The target is a Fasciclin domain-containing protein from Pontibacter.

Target sequence: MLFNIMKLLYQKLYANIAIIVLLLVYLQPVQAQEMALVPKERMTLMQYVMQERPVLAGLITKAGLTPMLSDKELYTVLAPPEAELTALQQLAPARLRAVISNHILKGAYLEKDLKDGSTVETVAQTKLNIFRKKDHTLVDGVRIESANTQVENGVLHGLSGKLTLE

Starting minibinder sequence: DDDDEQELKDFLKRLKALTKVLKILKEALKDVKDKEEKIKIARKVFAKQFNKVPPRNQDLFMQPYQEILKILGQ

Co-folded model of the target and the binder:
């Protein structure tokens, strides 16, 4: 038996006593609870990201941007693949905020609203060049792979990779 | 003294909200065996309840979200 590993696990659980107590309460039989369903069109960007893109959700939280994406104002999130985001988890909050803000546009931009040859400004106040190809759209040279996820407070587009922070 | 009482009330509200999420999660995961399916369900449950969290507490709500997903991924 690896006693030191068990001791480390107990210390980690002990440090989160409130969570441990609540888990123990949940091991008991419970009364039925009604679950509310939320249609996709009534989710906020933050809710959608929490559901579909958990690495990005964590980065948004560390960057302190959760309230912005839960707000009434309209935004567009340009979301890189989750695998490309894991390395960013170690960045300090201020640097992470700059990187994540470079992936957020103010206003709801469907792919059709991204005009060929135009620029759009990010929340980081950088400008992204838009090029329309026959069968896809490039944002600063990065392809939109899954477009037009519409939610209550905006739009999310999946990108093929990260945008470069200037 | 009034600041201490308000902080306790806020803490108890957060515990009550977390307790509600964990009760929903327990029922939703009851017969689920697949690890990836457990994680997907947990993400949906937390995302659904997030809208009911006051804005000032939303960052604190993300802590149990991340911890539970970490535990389920083990």
């Amino acid at each position: 038996m690896l006693f030191n590993i068990m001791k480390l696990l107990y210390q980690k659980l002990y440090a989160n006593i409130a969570i441990i107590v609540l888990l123990l309460v949940y091991l008991q039989p419970v009364q039925a609870q009604e679950m509310a369903l939320v249609p996709k069109e009534r989710m906020t960007l933050m809710q959608y990201v929490m559901q579909e893109r958990p690495v990005l959700a964590g980065l948004i939280t560390k960057a302190g941007l959760t309230p912005m994406l839960s707000d009434k104002e309209l935004y567009t999130v340009l979301a890189p693949p989750e695998a490309e985001l894991t390395a960013l988890q170690q960045l300090a909050p201020a640097r992470l905020r700059a990187v994540i803000s470079n992936h957020i546009l103010k206003g709801a931009y469907l792919e059709k609203d991204l005009k060929d040859g135009s620029t759009v400004e990010t929340v980081a106040q950088t400008k992204l060049n838009i090029f329309r190809k026959k069968d896809h759209t490039l944002v600063d040279g990065v392809r939109i792979e899954s477009a037009n996820t519409q939610v209550e407070n905006g739009v999310l587009h999946g990108l093929s990779g990260k945008l470069t922070l200037e | 003294d009034d600041d201490d009482e308000q902080e306790l009330k806020d803490f108890l509200k957060r515990l009550k909200a977390l307790t509600k999420v964990l009760k929903i999660l327990k029922e939703a995961l009851k017969d689920v065996k697949d690890k990836e399916e457990k994680i997907k369900i947990a993400r949906k449950v937390f995302a659904k309840q997030f809208n009911k969290v006051p804005p000032r507490n939303q960052d604190l709500f993300m802590q149990p979200y991340q911890e539970i997903l970490k535990i389920l991924g083990q």

All structures and outcomes described here are computed predictions rather than measurements, and real binding may differ.

The first variant, A47V, is predicted to impair binding severely. In the starting design, A47 of binder helix 2 lies against target Q47 and forms a hydrogen bond to it through the backbone. With valine, the binder has no reliable placement on the target. A branched side chain probably needs more room than this close approach allows, so the starting sequence remains the working design.

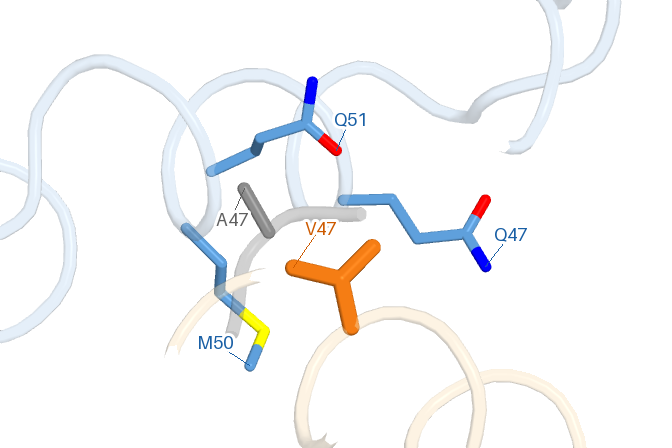
A47V beside target Q47, M50 and Q51, with the old side chain in gray, the new one in orange and target residues in blue. Each close-up shows one of several predicted models, with close polar atoms joined by dashes; the text goes by what most predictions agree on, which may be fewer bonds.

R43W+N51Y also brings a large predicted loss of binding. Both positions lie in helix 2, where binder R43 hydrogen-bonds to the backbone of target Q51 and rests against Q51 and P54, while binder N51 contacts and hydrogen-bonds to target Q47. The aromatic replacements yield no credible complex. Bulky rings may be unable to reproduce these polar contacts, although either mutation could be responsible.

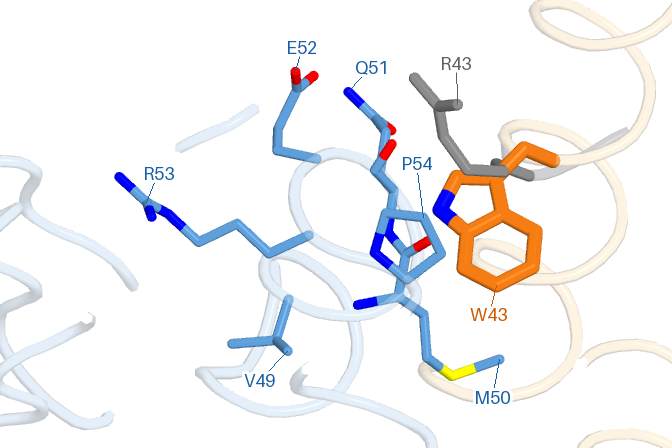
R43W, overlaid on the earlier pose, with target V49, M50, Q51, E52, R53 and P54.

L15D, in helix 1, is predicted to improve binding. Neither leucine nor aspartate makes a persistent contact with the target here. The binder shifts, and its K48 loses a hydrogen bond to the backbone of target A36, so the contacts do not explain the gain. L15D is carried into the working design.

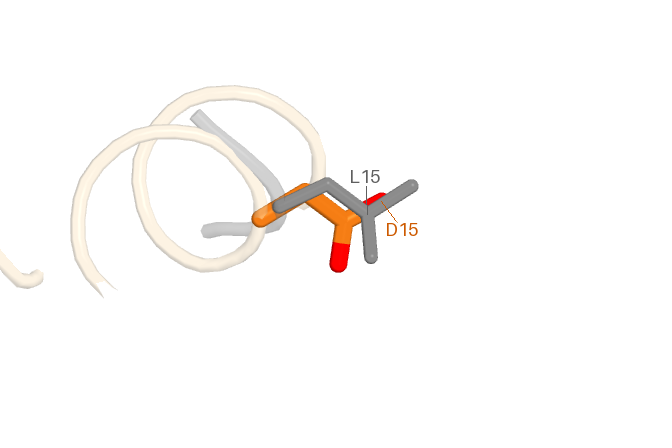
L15D, with the old binder overlaid on the new pose and no target residue near enough to draw.

With L60I, predicted binding is essentially unchanged. This helix 3 position has no sustained contact with the target before or after the mutation, although the binder moves. A neutral result is reasonable for an exchange of similar hydrophobic side chains outside the interface, and the working design keeps L60.

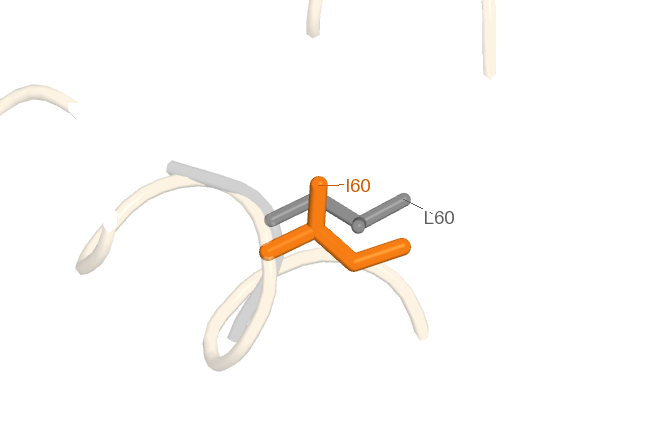
L60I, with the old binder superposed on the new pose and no target residue within drawing range.

M62E is expected to impair binding greatly. Binder M62 extends from helix 3 to target M46, M50 and T61, a largely nonpolar patch suited to a flexible hydrophobic side chain. The glutamate variant cannot be placed with confidence, plausibly because burying a carboxylate among methionines removes its water without supplying a charged partner.

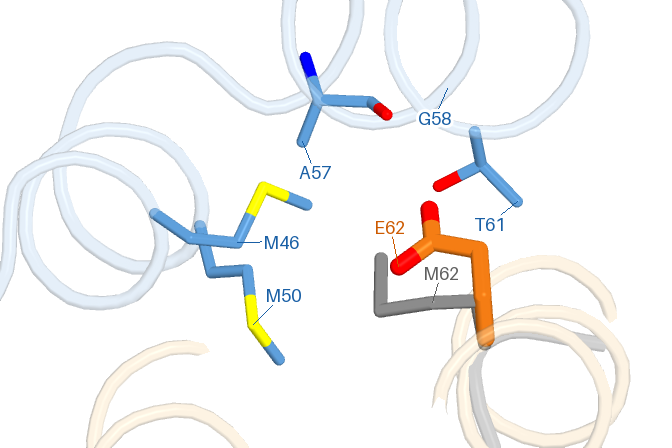
M62E, overlaid on the earlier pose, among target M46, M50, A57, G58 and T61.

For K23I+F50E+G73D, the prediction is a severe impairment of binding. Binder K23 in helix 1 and G73 in helix 3 have no lasting target contacts, whereas F50 in helix 2 lies against target M46, Q47, M50 and T66. No dependable complex forms in the model. Placing a charge against the same methionine patch is the likeliest cause, though this variant does not isolate it.

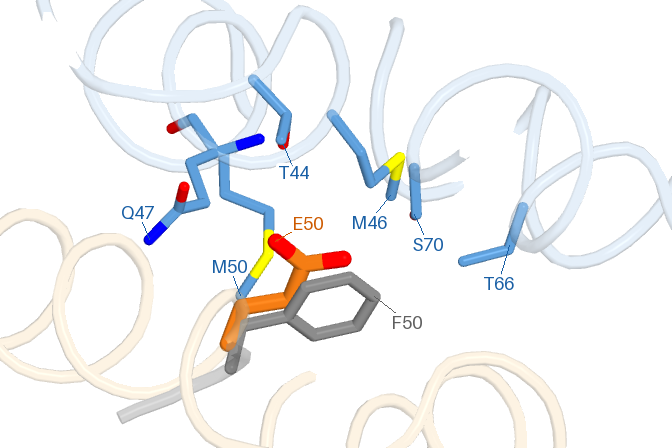
F50E, superposed on the earlier pose, with target T44, M46, Q47, M50, T66 and S70.

The helix 2 combination R43V+K44Y+F46W is predicted to impair binding sharply. In the working design, R43 and K44 both lean on target Q51, and F46 only grazes target M50. After mutation, the position of the binder is uncertain. Valine cannot supply the hydrogen bond that arginine makes to the target backbone, and the two larger aromatics may add crowding, but their contributions cannot be separated.

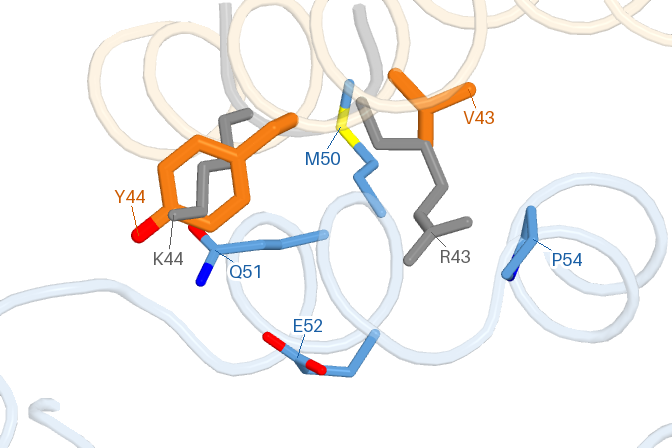
K44Y and R43V, overlaid on the earlier pose, near target M50, Q51, E52 and P54.

K48I+N51P impairs predicted binding, though less drastically. Binder K48 only brushes target Q47, whereas isoleucine settles against target V38. Proline at binder position 51 still touches target Q47 but lacks the hydrogen bond of asparagine, and in the shifted complex binder F50 also loses contact with Q47. The new hydrophobic contact appears insufficient to offset these losses, and proline may additionally strain helix 2.

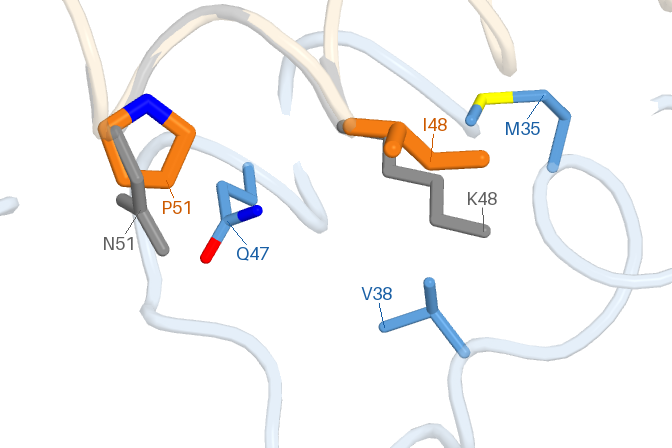
K48I and N51P with target M35, V38 and Q47, the old binder overlaid on the new pose.

A large impairment of binding is predicted for R43K+Q58R. The variant has no well-defined bound position, leaving in doubt both the hold of binder R43 on target Q51 and P54 and the contact of Q58, in binder helix 3, with target T66. Lysine preserves the positive charge but lacks the reach and flat guanidinium group of arginine. That difference may matter, as may the larger, charged residue at position 58.

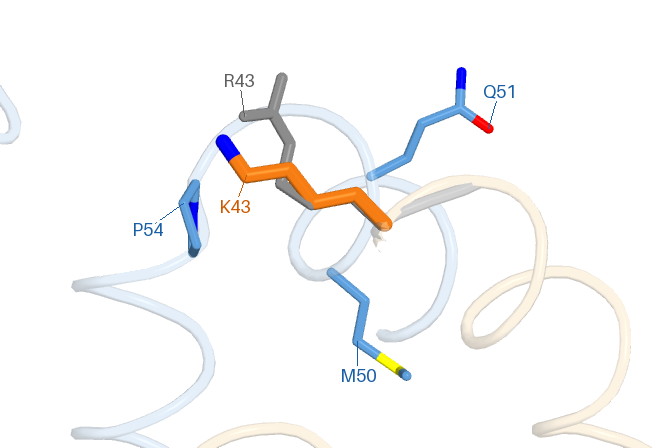
R43K, superposed on the earlier pose, beside target M50, Q51 and P54.

K44S+Q66N is likewise predicted to impair binding strongly. Serine in helix 2 preserves the contact that binder K44 makes with target Q51 and even adds a hydrogen bond to it. In helix 3, asparagine skims target G58 much as glutamine does. The binder shifts, but these contacts do not account for the loss, and they show that an added hydrogen bond need not mean a better design.

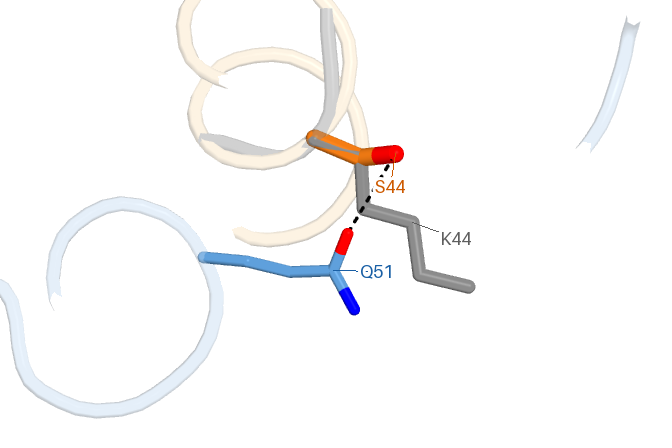
K44S and target Q51, with the old binder overlaid on the new pose.

R43T alone is expected to impair binding severely. Threonine is probably too short to reach the backbone of target Q51 or to lie along P54 as arginine does, and no reliable complex emerges. This variant isolates binder position 43 and suggests that losing arginine could also suffice to explain the earlier variants carrying tryptophan, valine or lysine there.

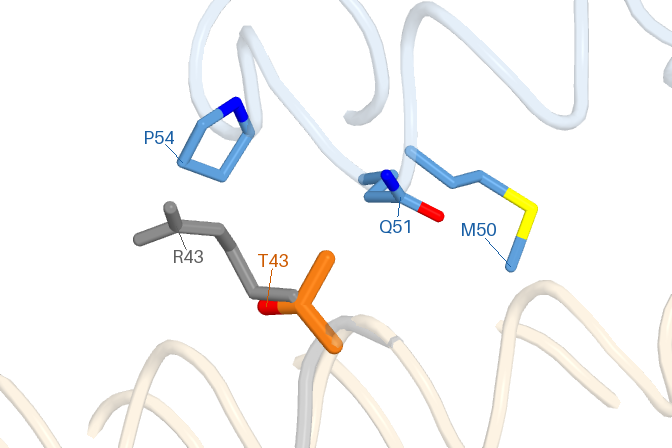
R43T, overlaid on the earlier pose, with target M50, Q51 and P54.

With A28L+D59T+M62A, predicted binding is heavily impaired. Binder A28 in helix 1 has no consistent target contact, and D59 in helix 3 only lightly touches target T61 and T66. Binder M62, by contrast, is seated on target M46, M50 and T61. The variant cannot be positioned reliably, and shortening this methionine is the most plausible cause, although the other mutations may contribute.

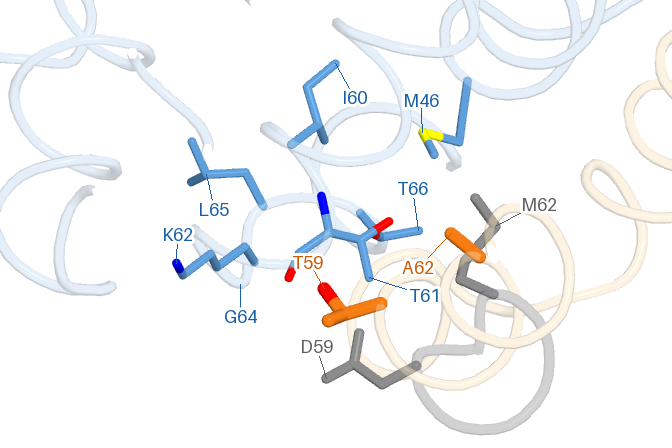
M62A and D59T, superposed on the earlier pose, with target M46, I60, T61, K62, G64, L65 and T66.

K20Q+A28L+I39L is predicted to improve binding. The binder shifts, and leucine at position 28 of helix 1 reaches target A32, a nonpolar contact that alanine does not make. Binder positions 20 in helix 1 and 39 in helix 2 remain without stable target contacts. The added packing offers a reasonable explanation, but indirect effects of the other two mutations cannot be excluded. All three join L15D in the working design.

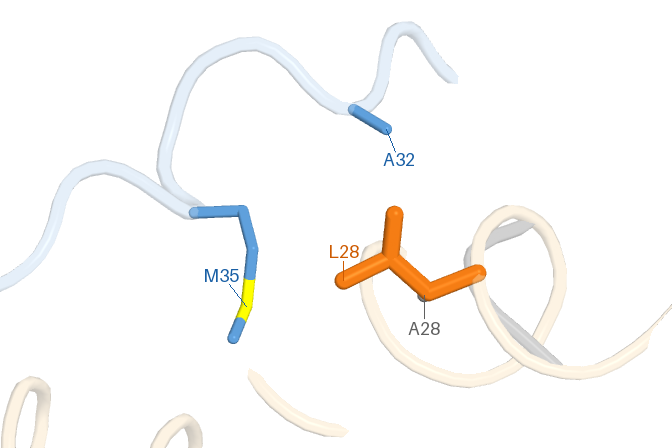
A28L near target A32 and M35, with the old binder overlaid on the new pose.

Against this updated design, I24L+N51P+M62A is predicted to impair binding greatly. Binder I24 in helix 1 makes no regular target contact, but N51 rests on target Q47 and M62 on target M46, M50 and T61. The variant alters two interface helices at once and has no convincing bound arrangement. Both N51P and M62A occur in earlier unfavorable combinations, and either could contribute here.

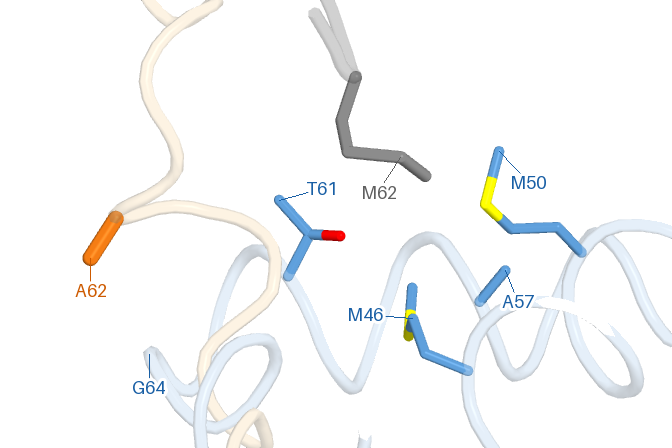
M62A, overlaid on the earlier pose, with target M46, M50, A57, T61 and G64.

On its own, M62A still impairs predicted binding by a wide margin. Alanine retains the contact with target T61 but no longer reaches M46 or M50. As the binder resettles, its Q58 and D59 gain hydrogen bonds to target S70 and T66, respectively, and its Q66 meets target G58. These gains do not compensate. Together with M62E, the result suggests that position 62 needs both length and hydrophobic character.

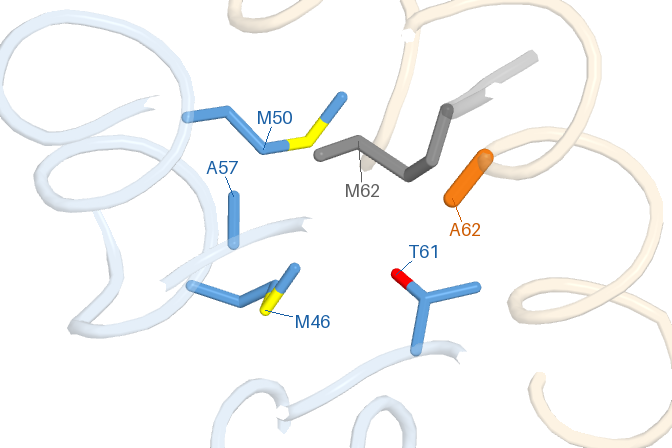
M62A facing target M46, M50, A57 and T61.

E7D+K52N is predicted to leave binding about the same. Neither binder position 7 in helix 1 nor position 52 in helix 2 keeps in contact with the target, before or after mutation. Although the binder shifts, both sites appear to tolerate these polar replacements, and the working design retains E7 and K52.

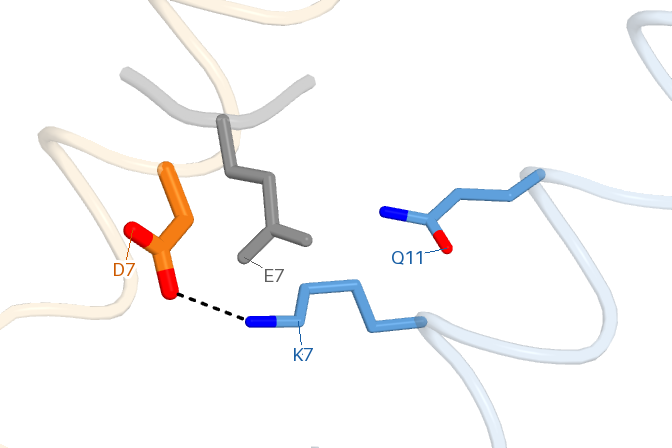
E7D near target K7 and Q11.

F50L+Q66L is predicted to improve binding and is carried forward. Leucine at position 50 of binder helix 2 maintains the contacts of phenylalanine with target M46, M50 and T66, so an aromatic ring appears unnecessary. In helix 3, binder L66 lies against target G58, which glutamine scarcely reaches; a helical glycine leaves a shallow surface that a nonpolar side chain can cover. In the shifted complex, binder R43 and A47 gain contact with target M50, and binder Q58 hydrogen-bonds to target S70. Meanwhile, packing is lost between binder N51 and target Q47 and between binder Y65 and target P54. A closer fit around target M50 and G58 may underlie the gain, but neither mutation can be credited alone.

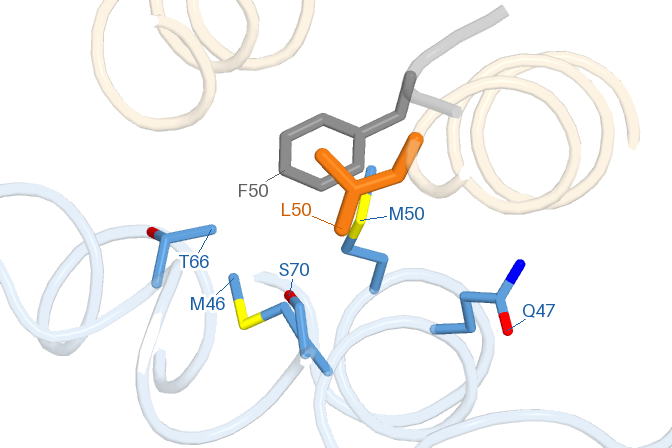
F50L among target M46, Q47, M50, T66 and S70.

The best design overall is L15D+K20Q+A28L+I39L+F50L+Q66L. It is predicted to bind far better than the starting design, and its interface is modelled with confidence.

Final minibinder sequence: DDDDEQELKDFLKRDKALTQVLKILKELLKDVKDKEEKLKIARKVFAKQLNKVPPRNQDLFMQPYLEILKILGQ

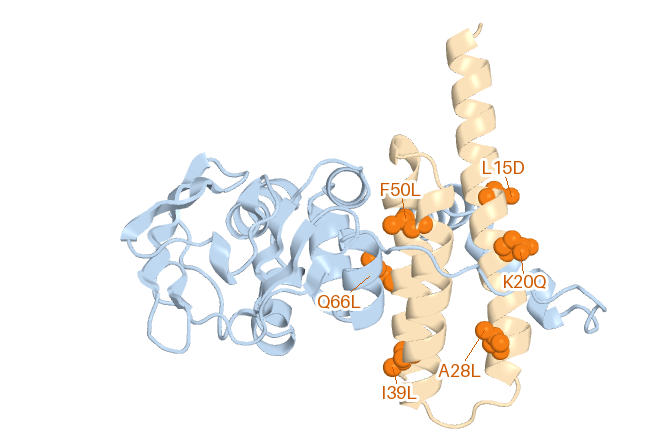
The whole final complex, with the target in pale blue, the binder in pale orange and the side chains that differ from the start as orange spheres.

Taken together, the predictions favor a binder whose helices 2 and 3 cover target M46 and M50 with hydrophobic side chains: a long, flexible methionine at position 62 and leucine or phenylalanine at position 50. Beside this patch, they favor arginine at binder position 43 to reach the backbone of target Q51, a small alanine at position 47 to allow a close approach, and probably asparagine at position 51 to hydrogen-bond to target Q47. In the final model, binder Y65 also hydrogen-bonds to the backbone of target M50, and binder Q58 and D59 to target S70 and T66, respectively. Leucines at binder positions 28 and 66 extend the nonpolar contact to target M35 and G58, although neither is tested alone.

The predictions argue against a negative charge on the methionine patch, shortening binder M62, replacing R43 or placing a branched side chain at position 47, and more tentatively against proline at position 51. Extra hydrogen bonds around the edge are not expected to make up for lost packing at the center. Positions away from the target can still matter, as L15D shows, even when the contacts offer no explanation.